Substitutions in a minibinder against ribosomal protein L30e

A phenylalanine on a surface loop is the landmark of this site on the 50S ribosomal protein L30e from a Thermoplasmata archaeon. A proline and a valine flank it, and nearby helices contribute both acidic and basic side chains. An 89-residue minibinder was varied against this surface, each mutant being made from the best design so far, called the parent sequence. Every structure and every effect on binding came from computational prediction, and none was measured.

Target sequence: MNAVDIIRNLSRQGKVLYGADQARKSLERGIEVKLIIMAKNCPKDKREKIEKLAVERKVPIYYYDDTAENLGILCGKPFVVTTLTVLDNGSVDISPLLSGVSNYE

Starting binder: NPEEKQLRDDAEVAKLVAKAKKAKDLANILIKFGSGLNINHALYLISKQFKSKKKLKEFFDEAAEVVKKEDPENYQDVKEAAEELLQLL

Co-folded model of the target and the binder:
Amino acid sequence: MNAVDIIRNLSRQGKVLYGADQARKSLERGIEVKLIIMAKNCPKDKREKIEKLAVERKVPIYYYDDTAENLGILCGKPFVVTTLTVLDNGSVDISPLLSGVSNYE
Amino acid sequence: NPEEKQLRDDAEVAKLVAKAKKAKDLANILIKFGSGLNINHALYLISKQFKSKKKLKEFFDEAAEVVKKEDPENYQDVKEAAEELLQLL
């Protein structure tokens, strides 16, 4: 199952939040986050803040290789999505997205 | 049924945004449909009506001030969603 299919299934079957500020708040509050998915054009200041928090919380980030507009379409939302926060993957196997995670040693 | 309700909200938000002329009209939509999904939807549709990022920001700022006064619980969500969208434009 490729990344596009996994993300689509997460948006339908999982428990997810939309937007960079929701991702930031979840990480700041210590909510268990399984994965963050980030569009290519997520604003730099929001991306860098989320990246710092995700390192601190040991939360993987998958970098979706397309725009927030296309991520929104993929999620079936009538708006742009810069960041998708996965709280619960349900029955969706996210391990293929985790292999792309960079945990620099 | 939450999925059916969201589809109805999507349709109603789109209908009301199409008729919106002033920032107060946007603010009333944001207050009526105060969920994060509906806020993002309304702001995105409004953004398509503007050619100028500066004028769009002014419109969003004016609407957010109405939300601050009339529905302060949603003010921060509106402000943050508007900022994020403006950064993409």

In the starting model, binder helix 3 laid L37, N40, H41 and Y44 against the target loop containing P78, F79 and V80. On binder helix 5, D77 and E80 formed salt bridges, E84 and Q87 made hydrogen bonds, and L88 provided nonpolar packing.

Mutant 1. The binder bearing D10F and Q87W was predicted to engage the target far less tightly than the parent sequence. Binder D10 had only grazed target P78, whereas Q87 had rested on target P43 and hydrogen-bonded to target D45. The mutant could not be placed reliably. A bulky tryptophan may have disrupted that polar contact, but the two substitutions were not separated.

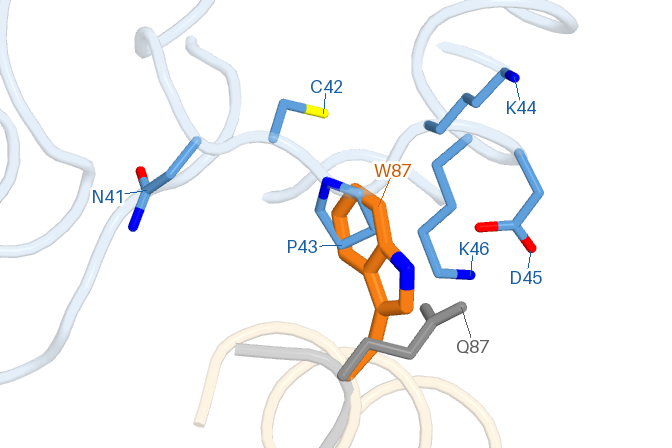
Q87W, overlaid on the earlier pose near target P43, D45 and K46, with the old side chain gray, the new one orange and target residues blue. Here and below, any dashes link polar atoms that lie close in one sampled model; only those that persist from model to model count as bonds in the text.

Mutant 2. E83K, placed in the parent sequence, seemed highly unfavorable to predicted binding. Binder E83 lay near the like-charged target D45, so reversing its charge might have relieved repulsion, yet no dependable complex emerged. One possible reason is that the neighboring target K46 repelled the lysine.

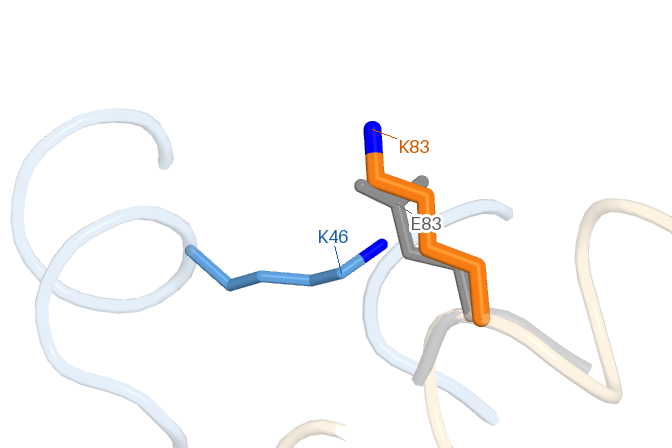
E83K beside target K46.

Mutant 3. Carrying E80D and L88Q, the binder greatly underperformed the parent sequence in modelled binding. Binder E80 had formed salt bridges with target R24 and K25, while L88 had nestled among target N41, P43, V80 and T82. Aspartate shortens the acid's reach and glutamine makes a hydrophobic contact polar. Either could have contributed, and the resulting pose was too uncertain to tell.

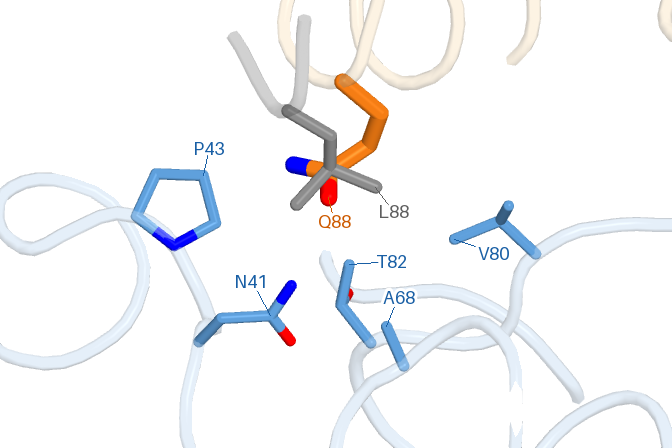
L88Q among target N41, P43, V80 and T82.

Mutant 4. What E83L did to predicted binding, relative to the parent sequence, was reduce it sharply. Leucine removed the negative charge near target D45 without adding a positive one, but the binder again lacked a credible placement. Together with E83K, this suggested that the glutamate itself was useful.

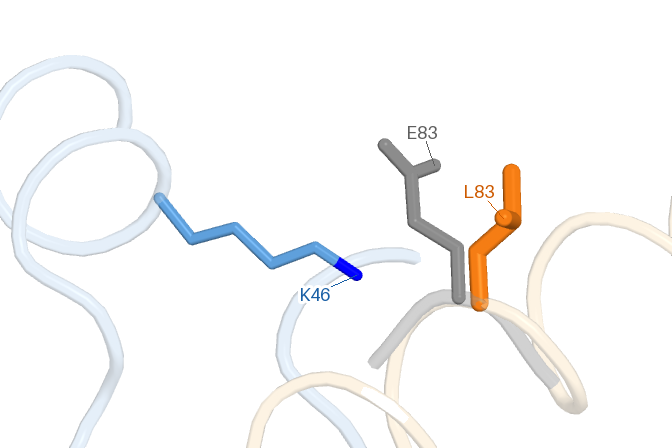
E83L next to target K46.

Mutant 5. With L88Q alone, computed binding deteriorated severely versus the parent sequence. No trustworthy pose remained, probably because a polar amide was a poor replacement for leucine against target P43 and V80. This substitution was enough to account for mutant 3, leaving the effect of E80D unknown.

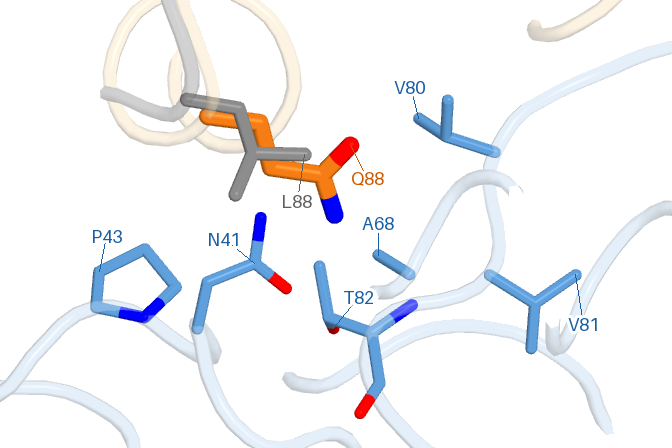
L88Q, overlaid on the earlier pose, with target N41, P43, V80 and T82.

Mutant 6. For L88V, predicted affinity went up. Where leucine had touched target N41, P43, V80 and T82, valine kept only P43. Reduced contact does not explain a gain, although a smaller side chain that stayed nonpolar may have let the helix settle more easily. L88V was carried forward.

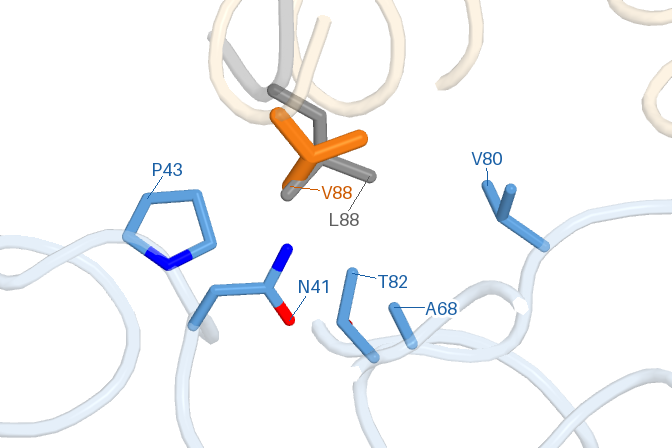
L88V with target N41, P43, V80 and T82.

Mutant 7. The binder bearing L85H was expected to hold the target much less tightly than the new parent sequence. Binder L85 had scarcely reached target V80. Histidine pressed against it, as did binder V88, and binder Y44 gained contact with target P78. The added contacts do not explain the loss, but a polar ring may have been costly beside the target's valine.

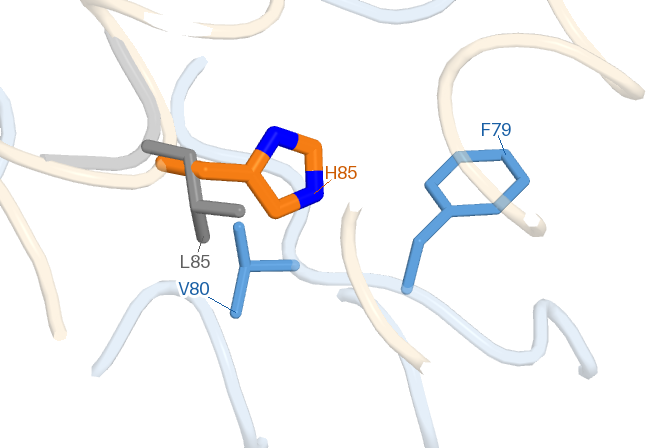
L85H near target F79 and V80.

Mutant 8. H41F and Q87V together appeared strongly unfavorable to modelled binding, and gave no convincing complex. Binder H41 had leaned on target P78, and Q87 had made a hydrogen bond to target D45 that a valine side chain cannot form. Losing that bond is a plausible cause, though H41F may share the blame.

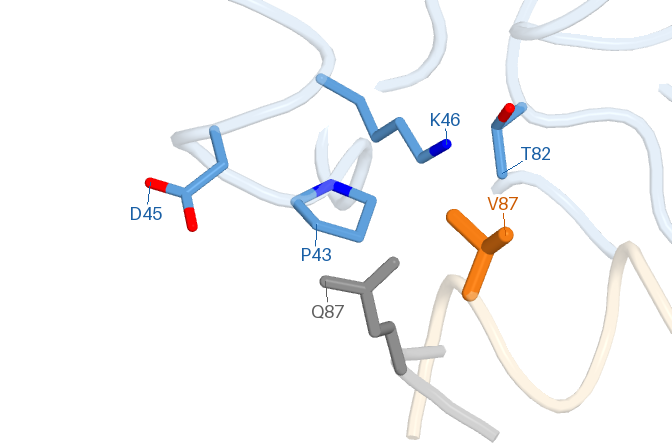
Q87V near target P43, D45, K46 and T82.

Mutant 9. The binder carrying V88S fell far short of the parent sequence in predicted binding. Valine had rested against target P43, whereas with serine the binder's position became uncertain. Small size alone was evidently insufficient: the serine and glutamine results both pointed to a need for a nonpolar side chain here.

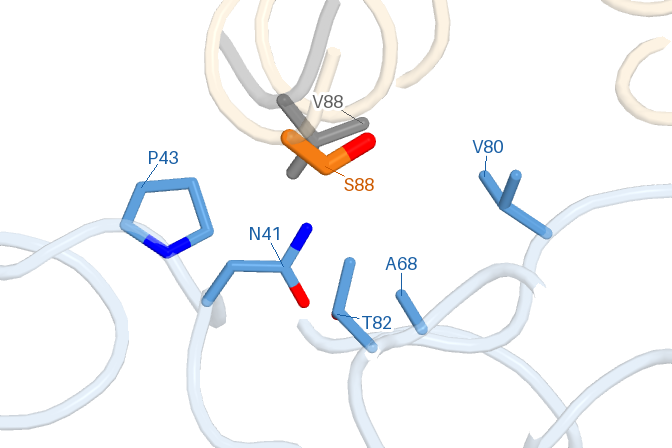
V88S among target N41, P43, V80 and T82.

Mutant 10. The effect of D10N with L37E on computed binding was to improve it. Binder residue 10 remained marginal, just brushing target P78. Binder E37 kept the leucine's contacts with target Y18 and F79 and added packing and a salt bridge with target K77. Glutamate can lay its methylene groups against rings while its tip reaches a lysine, making L37E the likelier contributor, although it was not tested alone. Both substitutions were kept.

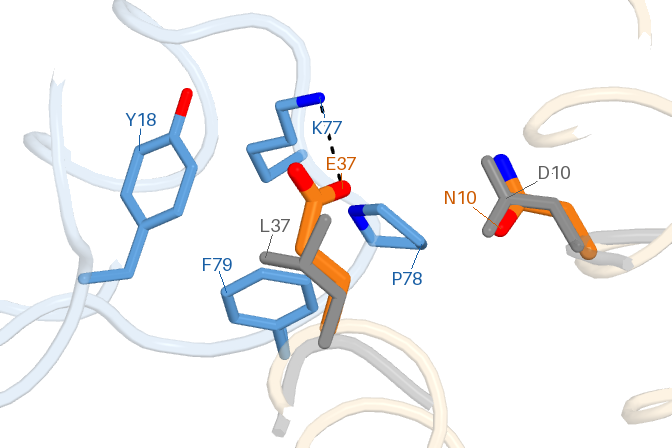
L37E and D10N with target Y18, K77, P78 and F79.

Mutant 11. With Y44L and Q87E, predicted binding deteriorated greatly versus the parent sequence. Binder Y44 had covered target F79 and V80, but leucine reached only F79. Binder E87 stayed on target P43 and lost the hydrogen bond to target D45, whose charge it now shared. Either change could have caused the decline.

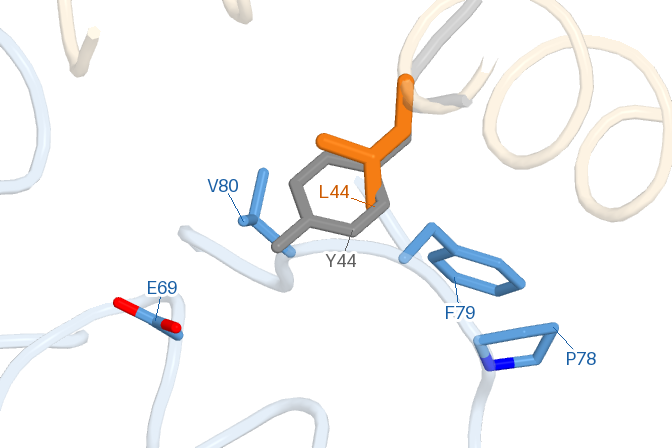
Y44L with target E69, P78, F79 and V80.

Mutant 12. For Q87M, predicted affinity went down. Methionine preserved the contact with target P43 but not the hydrogen bond to target D45. Because this substitution came alone, it gave more direct evidence that the glutamine's amide contributed something beyond packing.

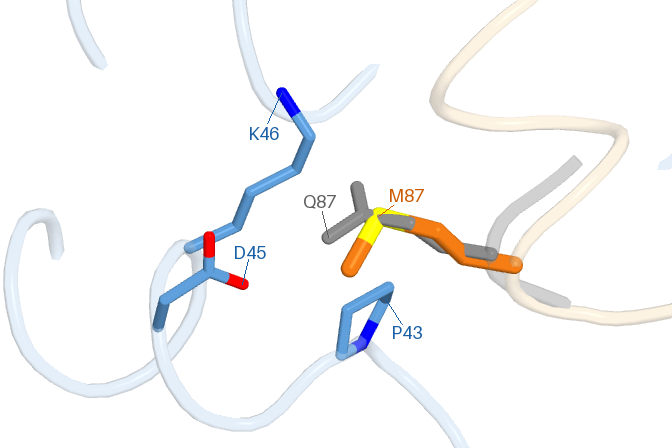
Q87M beside target P43, D45 and K46.

Mutant 13. The binder bearing E84A was modelled as engaging the target far more weakly than the parent sequence. Binder E84 had fitted among target G19, A20, K46 and T82, hydrogen-bonding to the A20 backbone and to T82. Alanine's methyl group can make neither bond, and no reliable pose was found. The glutamate thus appeared to be an anchor, despite lying near the acidic target D21.

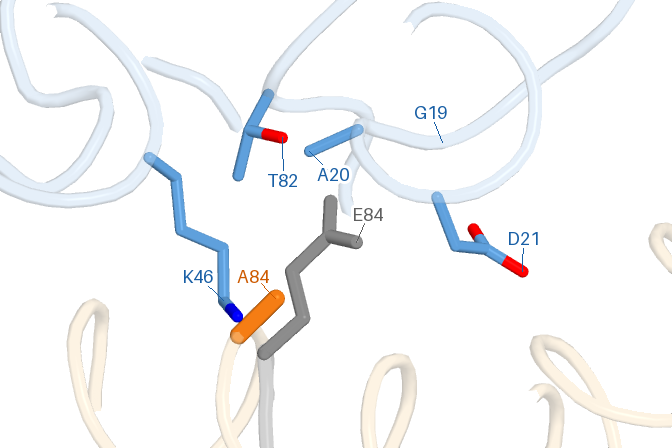
E84A with target G19, A20, D21, K46 and T82.

Mutant 14. L85Q, introduced into the parent sequence, seemed very unfavorable to computed binding. Glutamine made fuller contact with target V80 than leucine had, and binder Y44 gained a hydrogen bond to target E69. As with histidine, the contacts did not account for the result. Leucine may have supported the binder's own hydrophobic packing in a way that neither polar residue could.

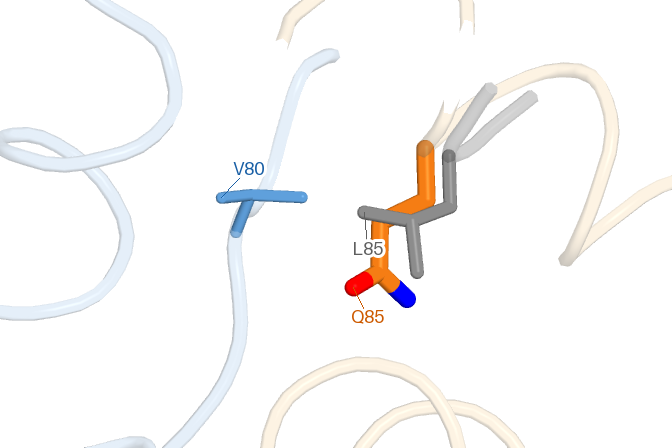
L85Q beside target V80.

Mutant 15. Carrying G36L, the binder outperformed the parent sequence in predicted binding. Glycine had made no consistent contact, whereas leucine reached target Q22. The added surface probably helped, and replacing a flexible glycine may also have steadied binder helix 3. G36L joined the parent sequence.

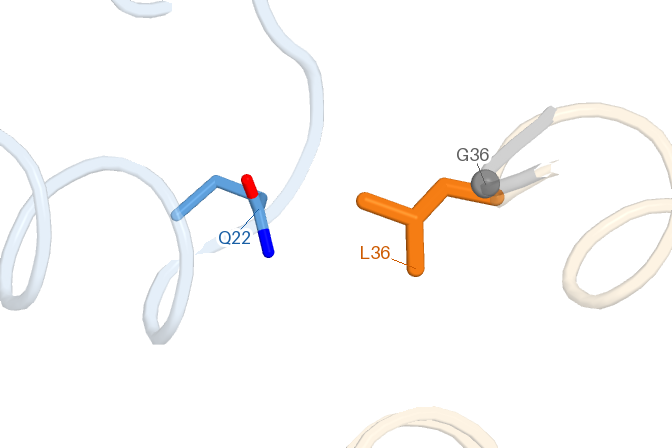
G36L next to target Q22.

Mutant 16. What H41K and E83A did to modelled binding was reduce it steeply. In this parent sequence, binder E83 formed a salt bridge with target K46, and alanine left no lasting contact. Binder K41 still lay on target P78, which binder Y44 now also touched, while binder E37 lost target Y18. The missing salt bridge fitted the earlier results at position 83, but H41K may also have mattered.

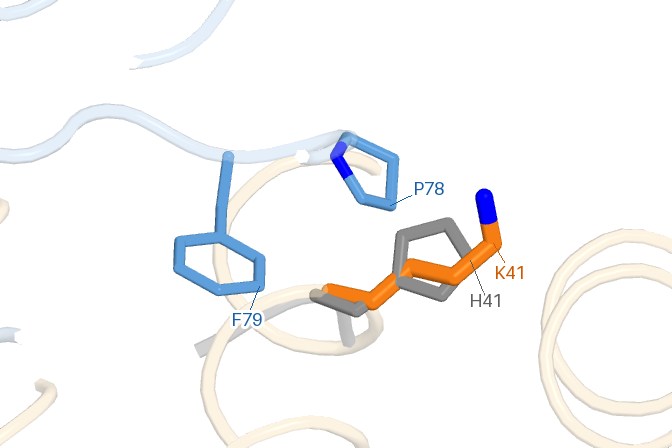
H41K near target P78 and F79.

Mutant 17. With N40Q, predicted binding held roughly steady versus the parent sequence. The longer amide kept the contact with target F79 and added a hydrogen bond to the backbone of target Y18. The cost of ordering a more flexible side chain may have offset that bond. The substitution was not retained.

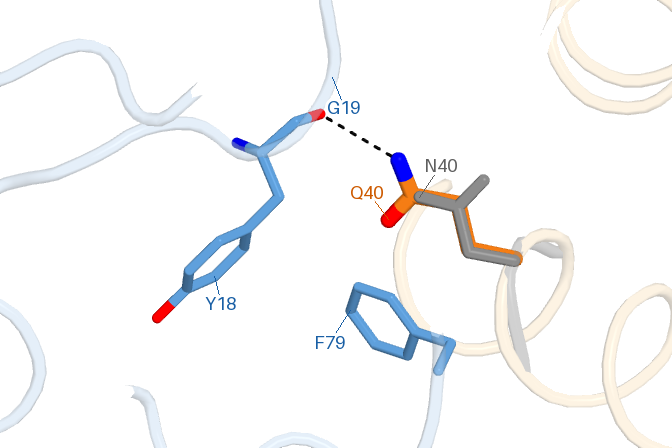
N40Q with target Y18, G19 and F79.

The best design was mutant 15, which combined D10N, G36L, L37E and L88V. Its predicted binding was far better than that of the starting binder, and its interface was modelled with confidence. In that final model, binder V88 rested on target T82 rather than P43, and binder Y44 hydrogen-bonded to target E69.

Final binder: NPEEKQLRDNAEVAKLVAKAKKAKDLANILIKFGSLENINHALYLISKQFKSKKKLKEFFDEAAEVVKKEDPENYQDVKEAAEELLQVL

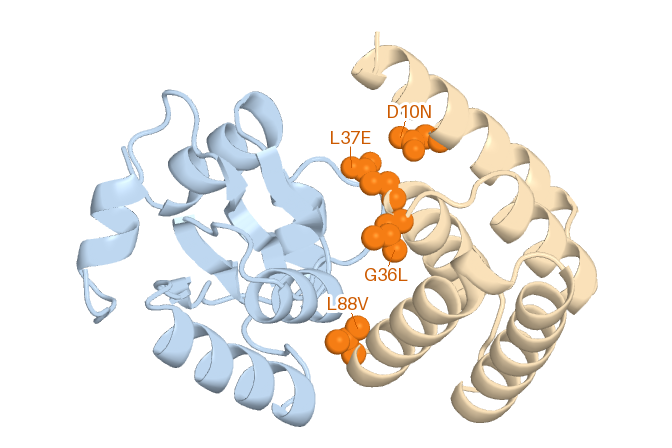
The final complex, with the target pale blue, the binder pale orange and side chains that differ from the start as orange spheres.

On binder helix 3, the predictions favor covering the target's F79 loop and reaching the residues around it: leucine at 36 against target Q22, glutamate at 37 toward target K77, an amide at 40, histidine at 41 and tyrosine at 44. Support for the choices at 37, 41 and 44 came only from paired substitutions.

On binder helix 5, they favor glutamate at 84 for hydrogen bonds to target A20 and T82, glutamate at 83 near target K46, and glutamine at 87 for target D45. The acids at 77 and 80 complement the basic patch of target R24 and K25, though neither was varied alone. Binder positions 85 and 88 are best kept nonpolar, with leucine and valine respectively. The predictions argue against polar side chains at those two positions, against removing an acid merely because a target acid lies nearby, and against assuming that added contacts mean tighter binding.